# Side-chain swaps in a minibinder against a HicB-like antitoxin

The target is the HicB-like antitoxin of toxin-antitoxin system domain-containing protein.

Target sequence: MMKFTVILEEGEDGYIIAHVPALKGCHTQGKTRDEALKNAKEAIEAYIGSLKKHNEPVPEDVNAVVIDA

Starting binder sequence: LEEKVEALARILYGLMKKIEQLKAEGKYEAMSETVEEAKRVFQDRGEEVVRYIKYPKKAFNMYAALGLRFLRFLENN

Co-folded model of the target and the binder:
């Protein structure tokens, strides 16, 4: 089971934008957090499938940490 | 901003059609080169386009739909 970090941000009019930093070009959106994540999952699956189809390595996820400020 | 997504779409759809033609002709090395070009265009131009269209809902929806269709195409070809 592969895991990828998804970064969510709120766009205008309340839309949620999802970015997958390990997968260049992989950006989705949804009207809700759940929709954006569902779309991100679909895009990630397609991205990984395309890499495997073309015998390309699947990138490792980014290292993300939380720091107190 | 929609115009930038439409321009990217024209490029990617053109490359996808070329890939289909090369595959049908059995020209697999040229097909593989075209797949690599299409992937680089998606990755590089896609990041550039997303940076410009951050806010307009329609343009971002267009990009997301294009990207998923392109990724599904590569997955299947």
């Amino acid at each position: 089971m592969m895991k990828f970090t998804v970064i969510l941000e709120e766009g205008e009019d309340g839309y949620i934008i999802a970015h997958v930093p390990a997968l260049k070009g992989c950006h989705t959106q949804g009207k809700t957090r759940d929709e954006a994540l569902k779309n991100a999952k679909e895009a990630i699956e397609a991205y990984i499938g395309s890499l495997k189809k073309h015998n390309e390595p699947v990138p490792e996820d980014v290292n993300a940490v939380v720091i107190d400020a | 901003l929609e115009e930038k997504v439409e321009a990217l779409a024209r490029i990617l759809y053109g490359l996808m059609k070329k890939i289909e033609q090369l595959k049908a002709e059995g020209k697999y090395e040229a097909m593989s080169e075209t797949v690599e070009e299409a992937k680089r265009v998606f990755q590089d131009r896609g990041e550039e386009v997303v940076r410009y269209i951050k806010y307009p809902k329609k343009a971002f929806n267009m990009y997301a739909a294009l990207g998923l269709r392109f990724l599904r195409f590569l997955e299947n070809n």

All structures are predicted, and every binding outcome is inferred from them rather than measured.

## 1. S32E and F60M

Binder Ser32, in helix 2, has no lasting target contact, while Phe60, in helix 3, rests against target strand residues Ile17, His27, Thr28 and Gln29. With S32E and F60M, the binder is predicted to far outperform the starting design.

Glu32 hydrogen-bonds to target His54, and Met60 retains contact with His27 and Gln29. Binder Lys54 and Ala64 gain packing against target Glu9 and Thr28, respectively. Either glutamate's reach or methionine's flexibility may be responsible. Both swaps are carried forward.

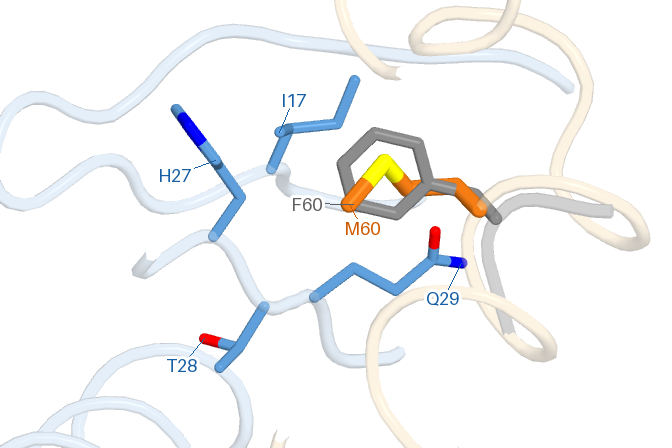
F60M, with the old side chain in gray, the new one in orange, and target Ile17, His27, Thr28 and Gln29 in blue. These views use one predicted model apiece and draw its polar contacts as dashes; the description keeps to bonds found in a majority of the models.

## 2. D44Q, L74T and E75H

Binder Asp44, in helix 2, forms a salt bridge with target Lys24. In helix 3, Leu74 makes a backbone hydrogen bond to target His54, and Glu75 lies against target Gly49 and Ser50. The candidate carrying D44Q, L74T and E75H underperforms the best design so far in predicted binding.

Neutral Gln44 loses the salt bridge, and binder Asn61 parts from target Gln29. His75 and the backbone bond preserve the old contacts, while Thr74 and binder Lys39 gain hydrogen bonds to target Ser50, apparently too little to compensate.

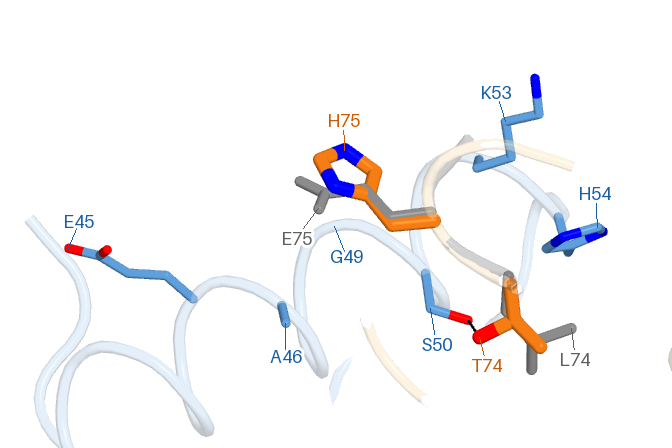
E75H and L74T beside target Gly49, Ser50 and His54.

## 3. E47V and K57Q

Binder Glu47, in helix 2, touches target Lys24 and His27 and hydrogen-bonds to His27 and the Gly25 backbone. The binder's loop residue Lys57 contacts target Glu12 and Tyr15 and pairs with Asp13. With E47V and K57Q, the binder likely ranks far below the best design so far.

No reliable binding arrangement emerges. Valine has no side-chain hydrogen-bonding group and glutamine has no charge, so either loss could matter.

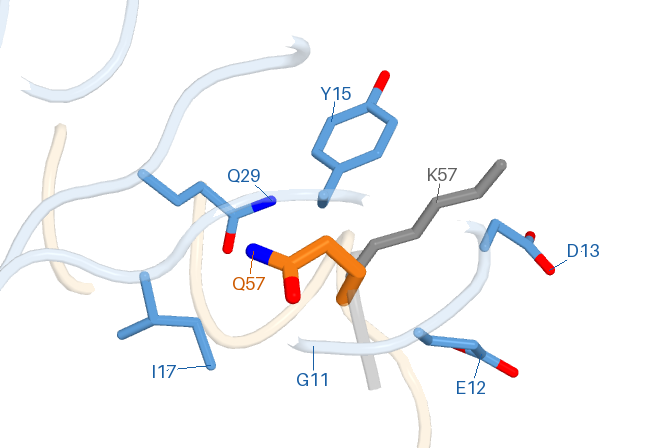
K57Q overlaid on the earlier design's pose, near target Glu12, Asp13 and Tyr15.

## 4. Y63M, E75R and N77Y

Binder Tyr63, in helix 3, leans on target His27 and hydrogen-bonds to the Gly25 backbone. Glu75 meets target Gly49 and Ser50, and the terminal Asn77 grazes target Lys53 and His54. The Y63M, E75R and N77Y variant is expected to lose much of its affinity.

Its placement is uncertain. Methionine lacks tyrosine's ring and hydroxyl, a plausible cost, although the charge reversal and bulkier terminus may contribute.

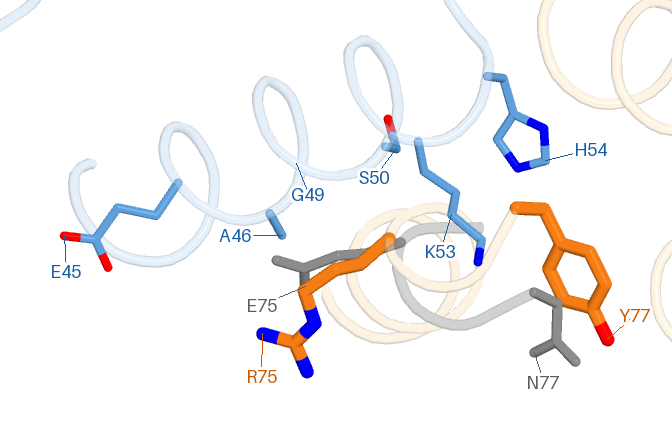
E75R and N77Y overlaid on the earlier design's pose, near target Ser50, Lys53 and His54.

## 5. E32T and L71I

Binder Glu32 hydrogen-bonds to target His54, and Leu71, in helix 3, sits against target helix residues Ala46 and Tyr47. In the E32T and L71I variant, modelled recognition of the target is much poorer.

The new contacts cannot be assigned. Threonine may be too short to reach the histidine, and both replacements branch at the β-carbon, which helices tend to accommodate less readily.

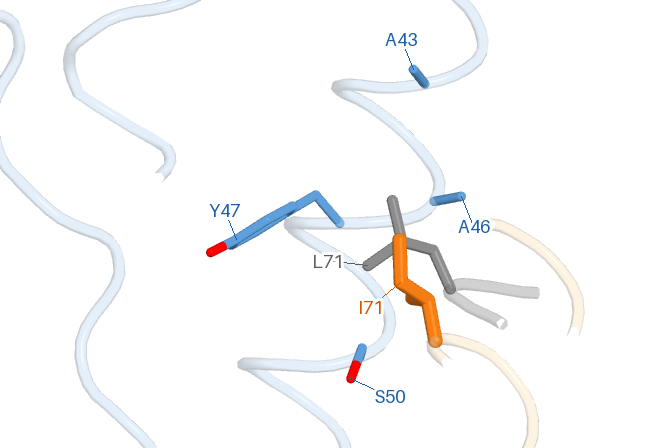
L71I beside target Ala43, Ala46, Tyr47 and Ser50.

## 6. E32Q and Y63L

Binder Glu32 and Tyr63 hydrogen-bond to separate target sites, His54 and the Gly25 backbone. With E32Q and Y63L, computed binding comes out far weaker than for the best design so far.

The complex has no dependable geometry. Glutamine can still form hydrogen bonds whereas a leucine side chain cannot, which casts more suspicion on Y63L, though the lost charge could also count.

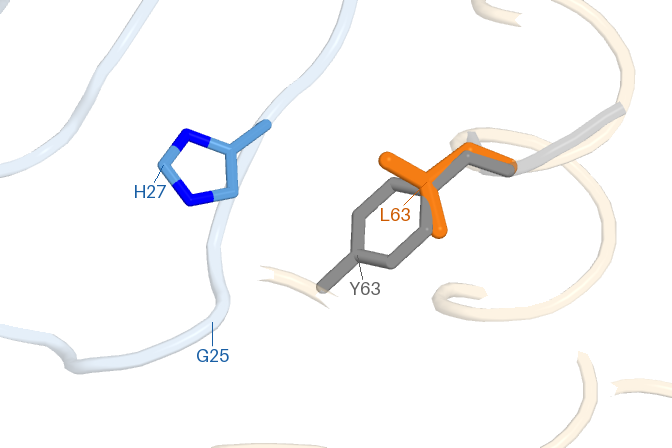
Y63L beside target Gly25 and His27.

## 7. E47L, Y63L and E75I

Binder Glu47 and Tyr63 converge on target Gly25 and His27, while Glu75 covers target Gly49 and Ser50. Given E47L, Y63L and E75I, the binder is predicted to fall far short of the best design so far.

It finds no convincing position. Covering backbone polar groups without supplying partners is generally costly, and two leucines facing target Gly25 could incur that cost.

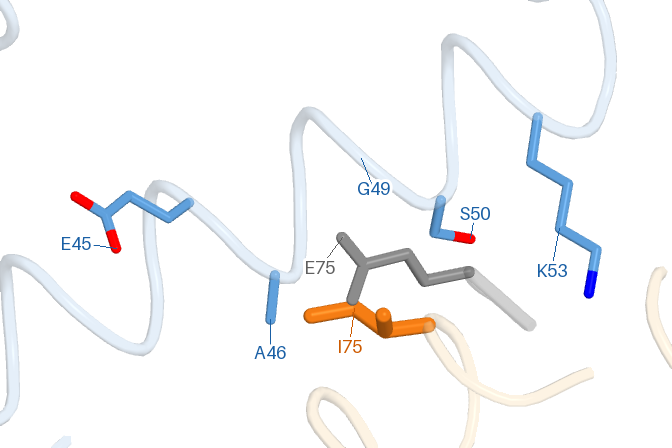
E75I beside target Gly49, Ser50 and Lys53.

## 8. Q43L, Y55T and M60H

Binder Gln43, in helix 2, touches target Lys24 and hydrogen-bonds to Tyr47. The binder's loop residue Tyr55 skims target Glu9 through Glu12, and Met60 meets target His27 and Gln29. The candidate bearing Q43L, Y55T and M60H greatly underperforms the best design so far in modelled binding.

Its orientation is unresolved. Leucine cannot supply the hydrogen bond, and a rigid, polar histidine may fit the strand less well than methionine.

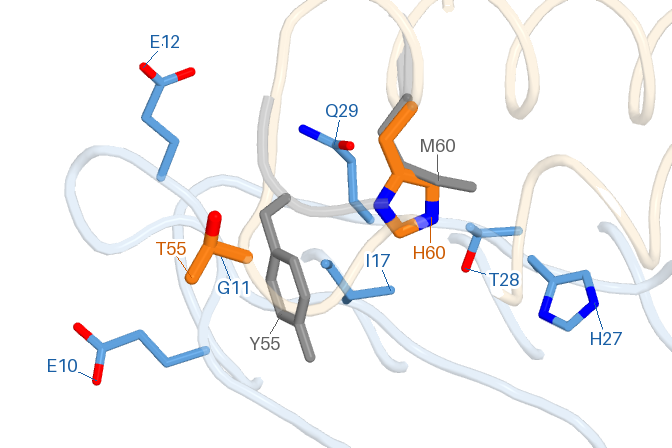
M60H and Y55T overlaid on the earlier design's pose, near target Glu12, His27 and Gln29.

## 9. Q43I and E47H

Binder Gln43 and Glu47 lie a helical turn apart, and both touch target Lys24. With Q43I and E47H, the binder likely ranks far beneath the best design so far.

No trustworthy interface is obtained. Isoleucine forfeits the hydrogen bond to target Tyr47, and histidine, although polar, may not bridge target Gly25 and His27 as a carboxylate does.

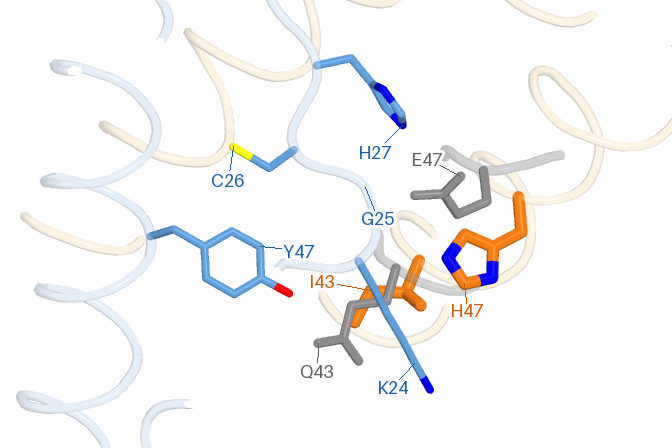
E47H and Q43I beside target Lys24, Gly25, His27 and Tyr47.

## 10. Q43F and A64L

Binder Gln43 bonds to target Tyr47, and the small Ala64, in helix 3, fits against target Thr28. The Q43F and A64L variant is predicted to suffer a large drop in affinity.

The binding mode is undetermined. Both swaps add bulk, so crowding is a reasonable explanation, alongside removal of the glutamine amide.

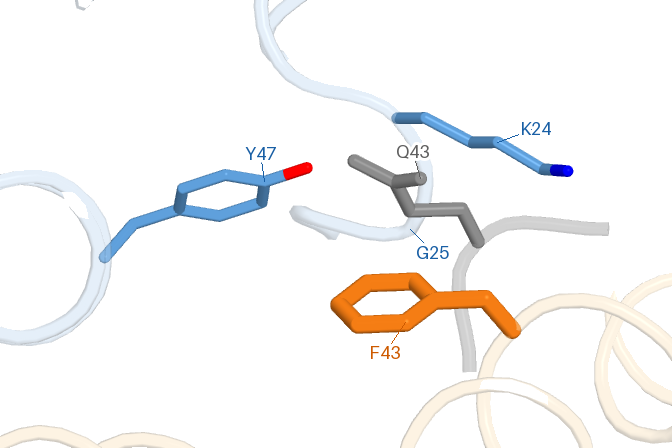
Q43F beside target Lys24, Gly25 and Tyr47.

## 11. E47I and Y55R

Binder Glu47 bonds to target Gly25 and His27, whereas Tyr55 only brushes the target's acidic stretch from Glu9 to Glu12. In the E47I and Y55R variant, predicted recognition is far poorer.

The binder cannot be placed with confidence. Any attraction between arginine and the acidic stretch seems insufficient to offset the loss of glutamate's hydrogen bonds.

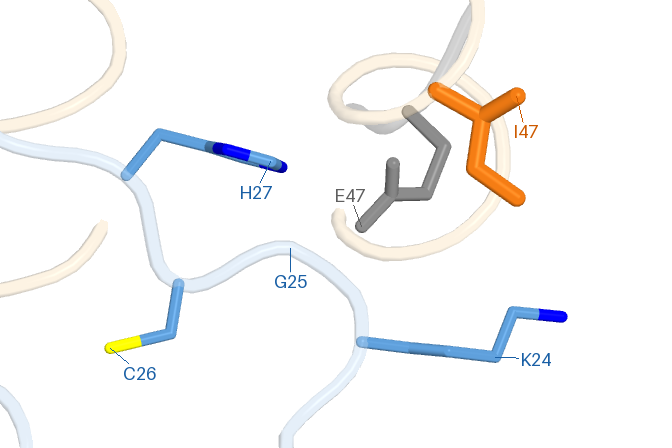
E47I overlaid on the earlier design's pose, near target Lys24, Gly25 and His27.

## 12. V35N, K54T and M60T

Binder Val35, in helix 2, touches target His54, Lys54 in the loop forms a salt bridge with target Glu9, and Met60 covers target His27 and Gln29. With V35N, K54T and M60T, modelled binding comes out much weaker than for the best design so far.

No clear contacts can be read. Reduced nonpolar packing at binder positions 35 and 60 may be the cause, perhaps together with the lost charge.

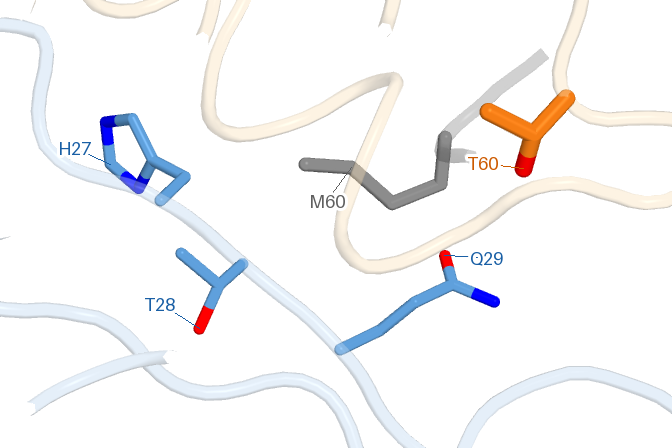
M60T overlaid on the earlier design's pose, near target His27, Thr28 and Gln29.

## 13. Y55R and L68N

Binder Tyr55 lies at the fringe of target Glu9 through Glu12, and Leu68, in helix 3, presses against target Glu42. With Y55R and L68N, the binder is predicted to trail the best design so far by a wide margin.

Arg55 remains peripheral, and Asn68 holds no stable contact. Binder Phe42 also leaves target Tyr47, and binder Lys54 leaves target Glu9. The polar asparagine probably gives up useful packing, while arginine gains no salt bridge in return.

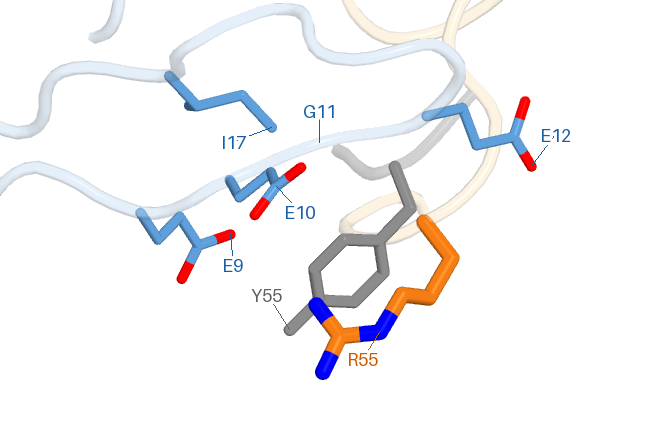
Y55R beside target Glu9, Glu10, Gly11 and Glu12.

## 14. M60Q and Y63S

Binder Met60 and Tyr63 both lie against target His27, and the tyrosine also bonds to target Gly25. The candidate carrying M60Q and Y63S falls far behind the best design so far in computed binding.

Its position on the target is ambiguous. A more polar glutamine and a much shorter serine would plausibly strip away the packing around the histidine.

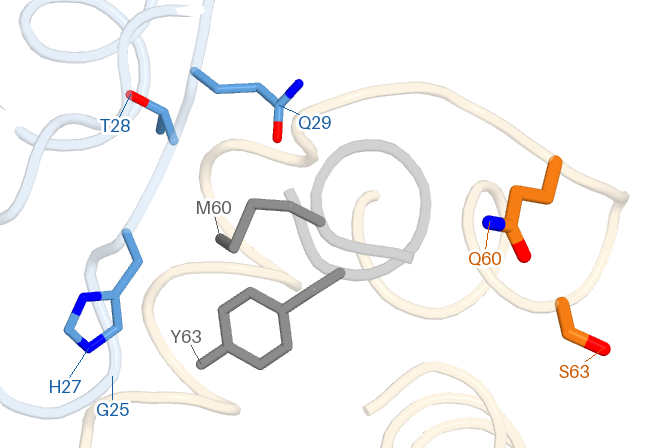
M60Q and Y63S overlaid on the earlier design's pose, near target Gly25, His27 and Gln29.

## 15. I53G, M60F and L71M

Binder Ile53, in helix 2, makes no persistent target contact. Met60 meets target His27 and Gln29, and Leu71 meets target Ala46 and Tyr47. With I53G, M60F and L71M, the binder likely ranks far below the best design so far.

Phe60 recovers its original contacts and Met71 keeps leucine's partners, yet binder Phe42, Glu47 and Lys54 lose packing against target Tyr47, His27 and Glu9, respectively. Contacts at the swapped positions do not explain the result. Glycine may destabilize the binder's helix.

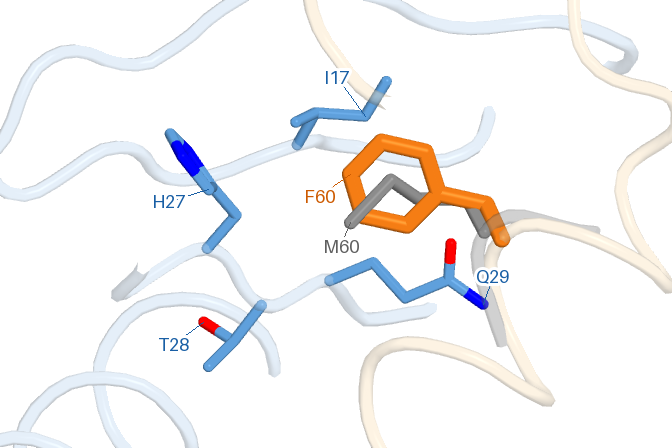
M60F beside target Ile17, His27, Thr28 and Gln29.

## 16. Q43V and A64I

Binder Gln43 reaches target Lys24 and Tyr47, and Ala64 abuts target Thr28. The Q43V and A64I variant is expected to lose a great deal of affinity.

No credible complex results. As in candidate 10, a nonpolar residue at 43 accompanies a larger one at 64, so a missing hydrogen bond and crowding remain inseparable explanations.

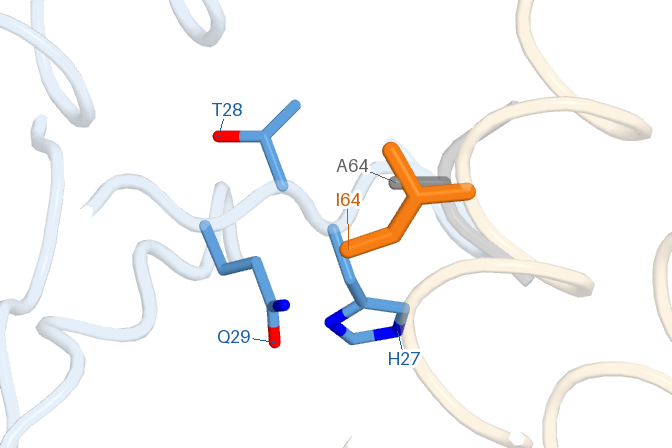
A64I beside target His27, Thr28 and Gln29.

## 17. D44H and R72V

Binder Asp44 pairs with target Lys24, while Arg72, in helix 3, lightly touches target Glu42 and Ala46. In the D44H and R72V variant, computed recognition is much poorer.

The interface is poorly defined. Each swap removes a charge that complements a nearby target residue, suggesting weakened electrostatic attraction.

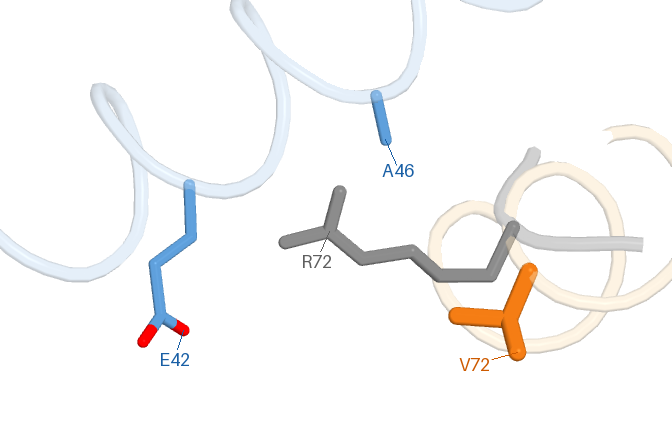
R72V overlaid on the earlier design's pose, near target Glu42 and Ala46.

## 18. E36R, K39M and K57S

In binder helix 2, Glu36 sits near the like-charged target Glu56, with which Lys39 forms a salt bridge. Binder Lys57 pairs with target Asp13, touches Tyr15 and makes a backbone hydrogen bond to Glu12. With E36R, K39M and K57S, predicted binding comes out far stronger than for the best design so far.

Arg36 now lies against target Glu56, Met39 meets target Tyr47, and Ser57 makes a backbone hydrogen bond to target Gln29. Binder Pro56 settles onto target Gly11 and Tyr15, and binder Glu32 adds packing against target His54. Relieved repulsion and closer packing probably outweigh the salt bridges lost at binder positions 39, 54 and 57, though no single swap can be credited. All three are carried forward.

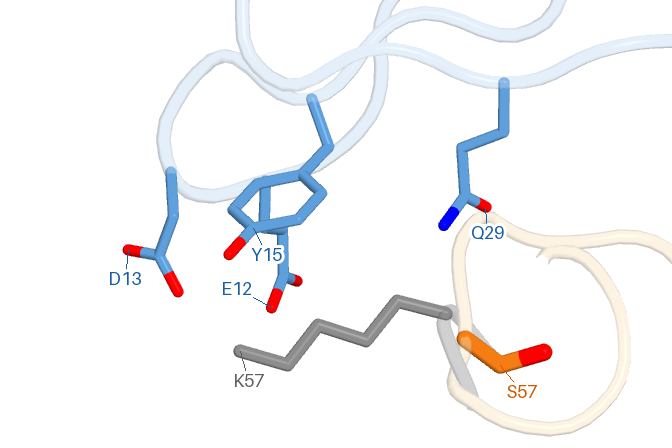
K57S beside target Glu12, Asp13, Tyr15 and Gln29.

## 19. Q43D, D44E and Y63F

Binder Gln43, Asp44 and Tyr63 make polar contacts with target Tyr47, Lys24 and the Gly25 backbone, respectively. With Q43D, D44E and Y63F, the binder is predicted to greatly underperform the best design so far.

Asp43 preserves glutamine's contacts, but Glu44 loses the salt bridge. Phe63 still touches target His27 but lacks the hydroxyl needed to bond to Gly25. Binder Met39 also shifts from target Tyr47 to Leu51. These modest chemical changes suggest that the polar contacts depend on precise geometry.

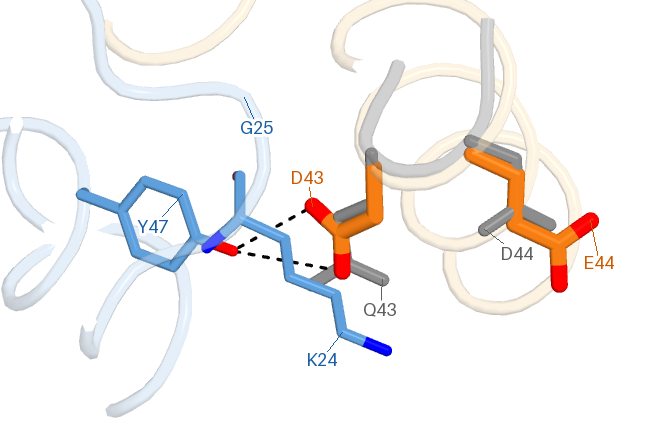
Q43D and D44E beside target Lys24, Gly25 and Tyr47.

## What the predictions favor

The best design overall is candidate 18, which combines S32E, E36R, K39M, K57S and F60M and is predicted to bind far better than the start.

Final sequence: LEEKVEALARILYGLMKKIEQLKAEGKYEAMEETVREAMRVFQDRGEEVVRYIKYPSKAMNMYAALGLRFLRFLENN

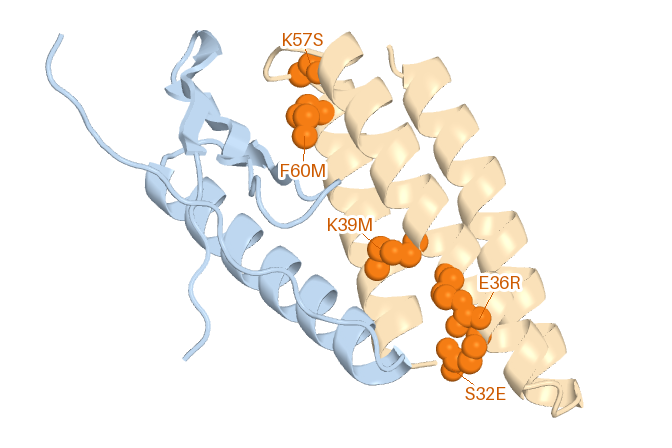
The whole final complex, with the target in pale blue, the binder in pale orange and side chains that differ from the start as orange spheres.

Because every candidate combines swaps, preferences at individual positions remain inferences. Around target Lys24, Gly25 and His27, the predictions favor precise polar partners on the binder: Asp44 for the salt bridge, and Glu47 and Tyr63 for hydrogen bonds to the backbone. Nearby, Gln43 bonds to target Tyr47.

Packing surrounds this centre. The favored binder places flexible Met60, small Ala64 and loop residue Pro56 against the target's strands. Its nonpolar Val35, Met39, Phe42, Leu68 and Leu71 line the target helix from Glu42 to His54. At the edges, the predictions favor binder Glu32 facing target His54, binder Arg36 and Arg72 facing target Glu56 and Glu42, and a small serine at 57.

The changes to avoid are those that accompany poorer predicted binding: nonpolar side chains at binder positions 43 and 47, replacement of Asp44 or Tyr63, bulk at 64, polar residues at 60 and 68, and glycine in helix 2. Salt bridges from binder positions 39, 54 and 57 appear expendable when packing improves and nearby like charges are removed.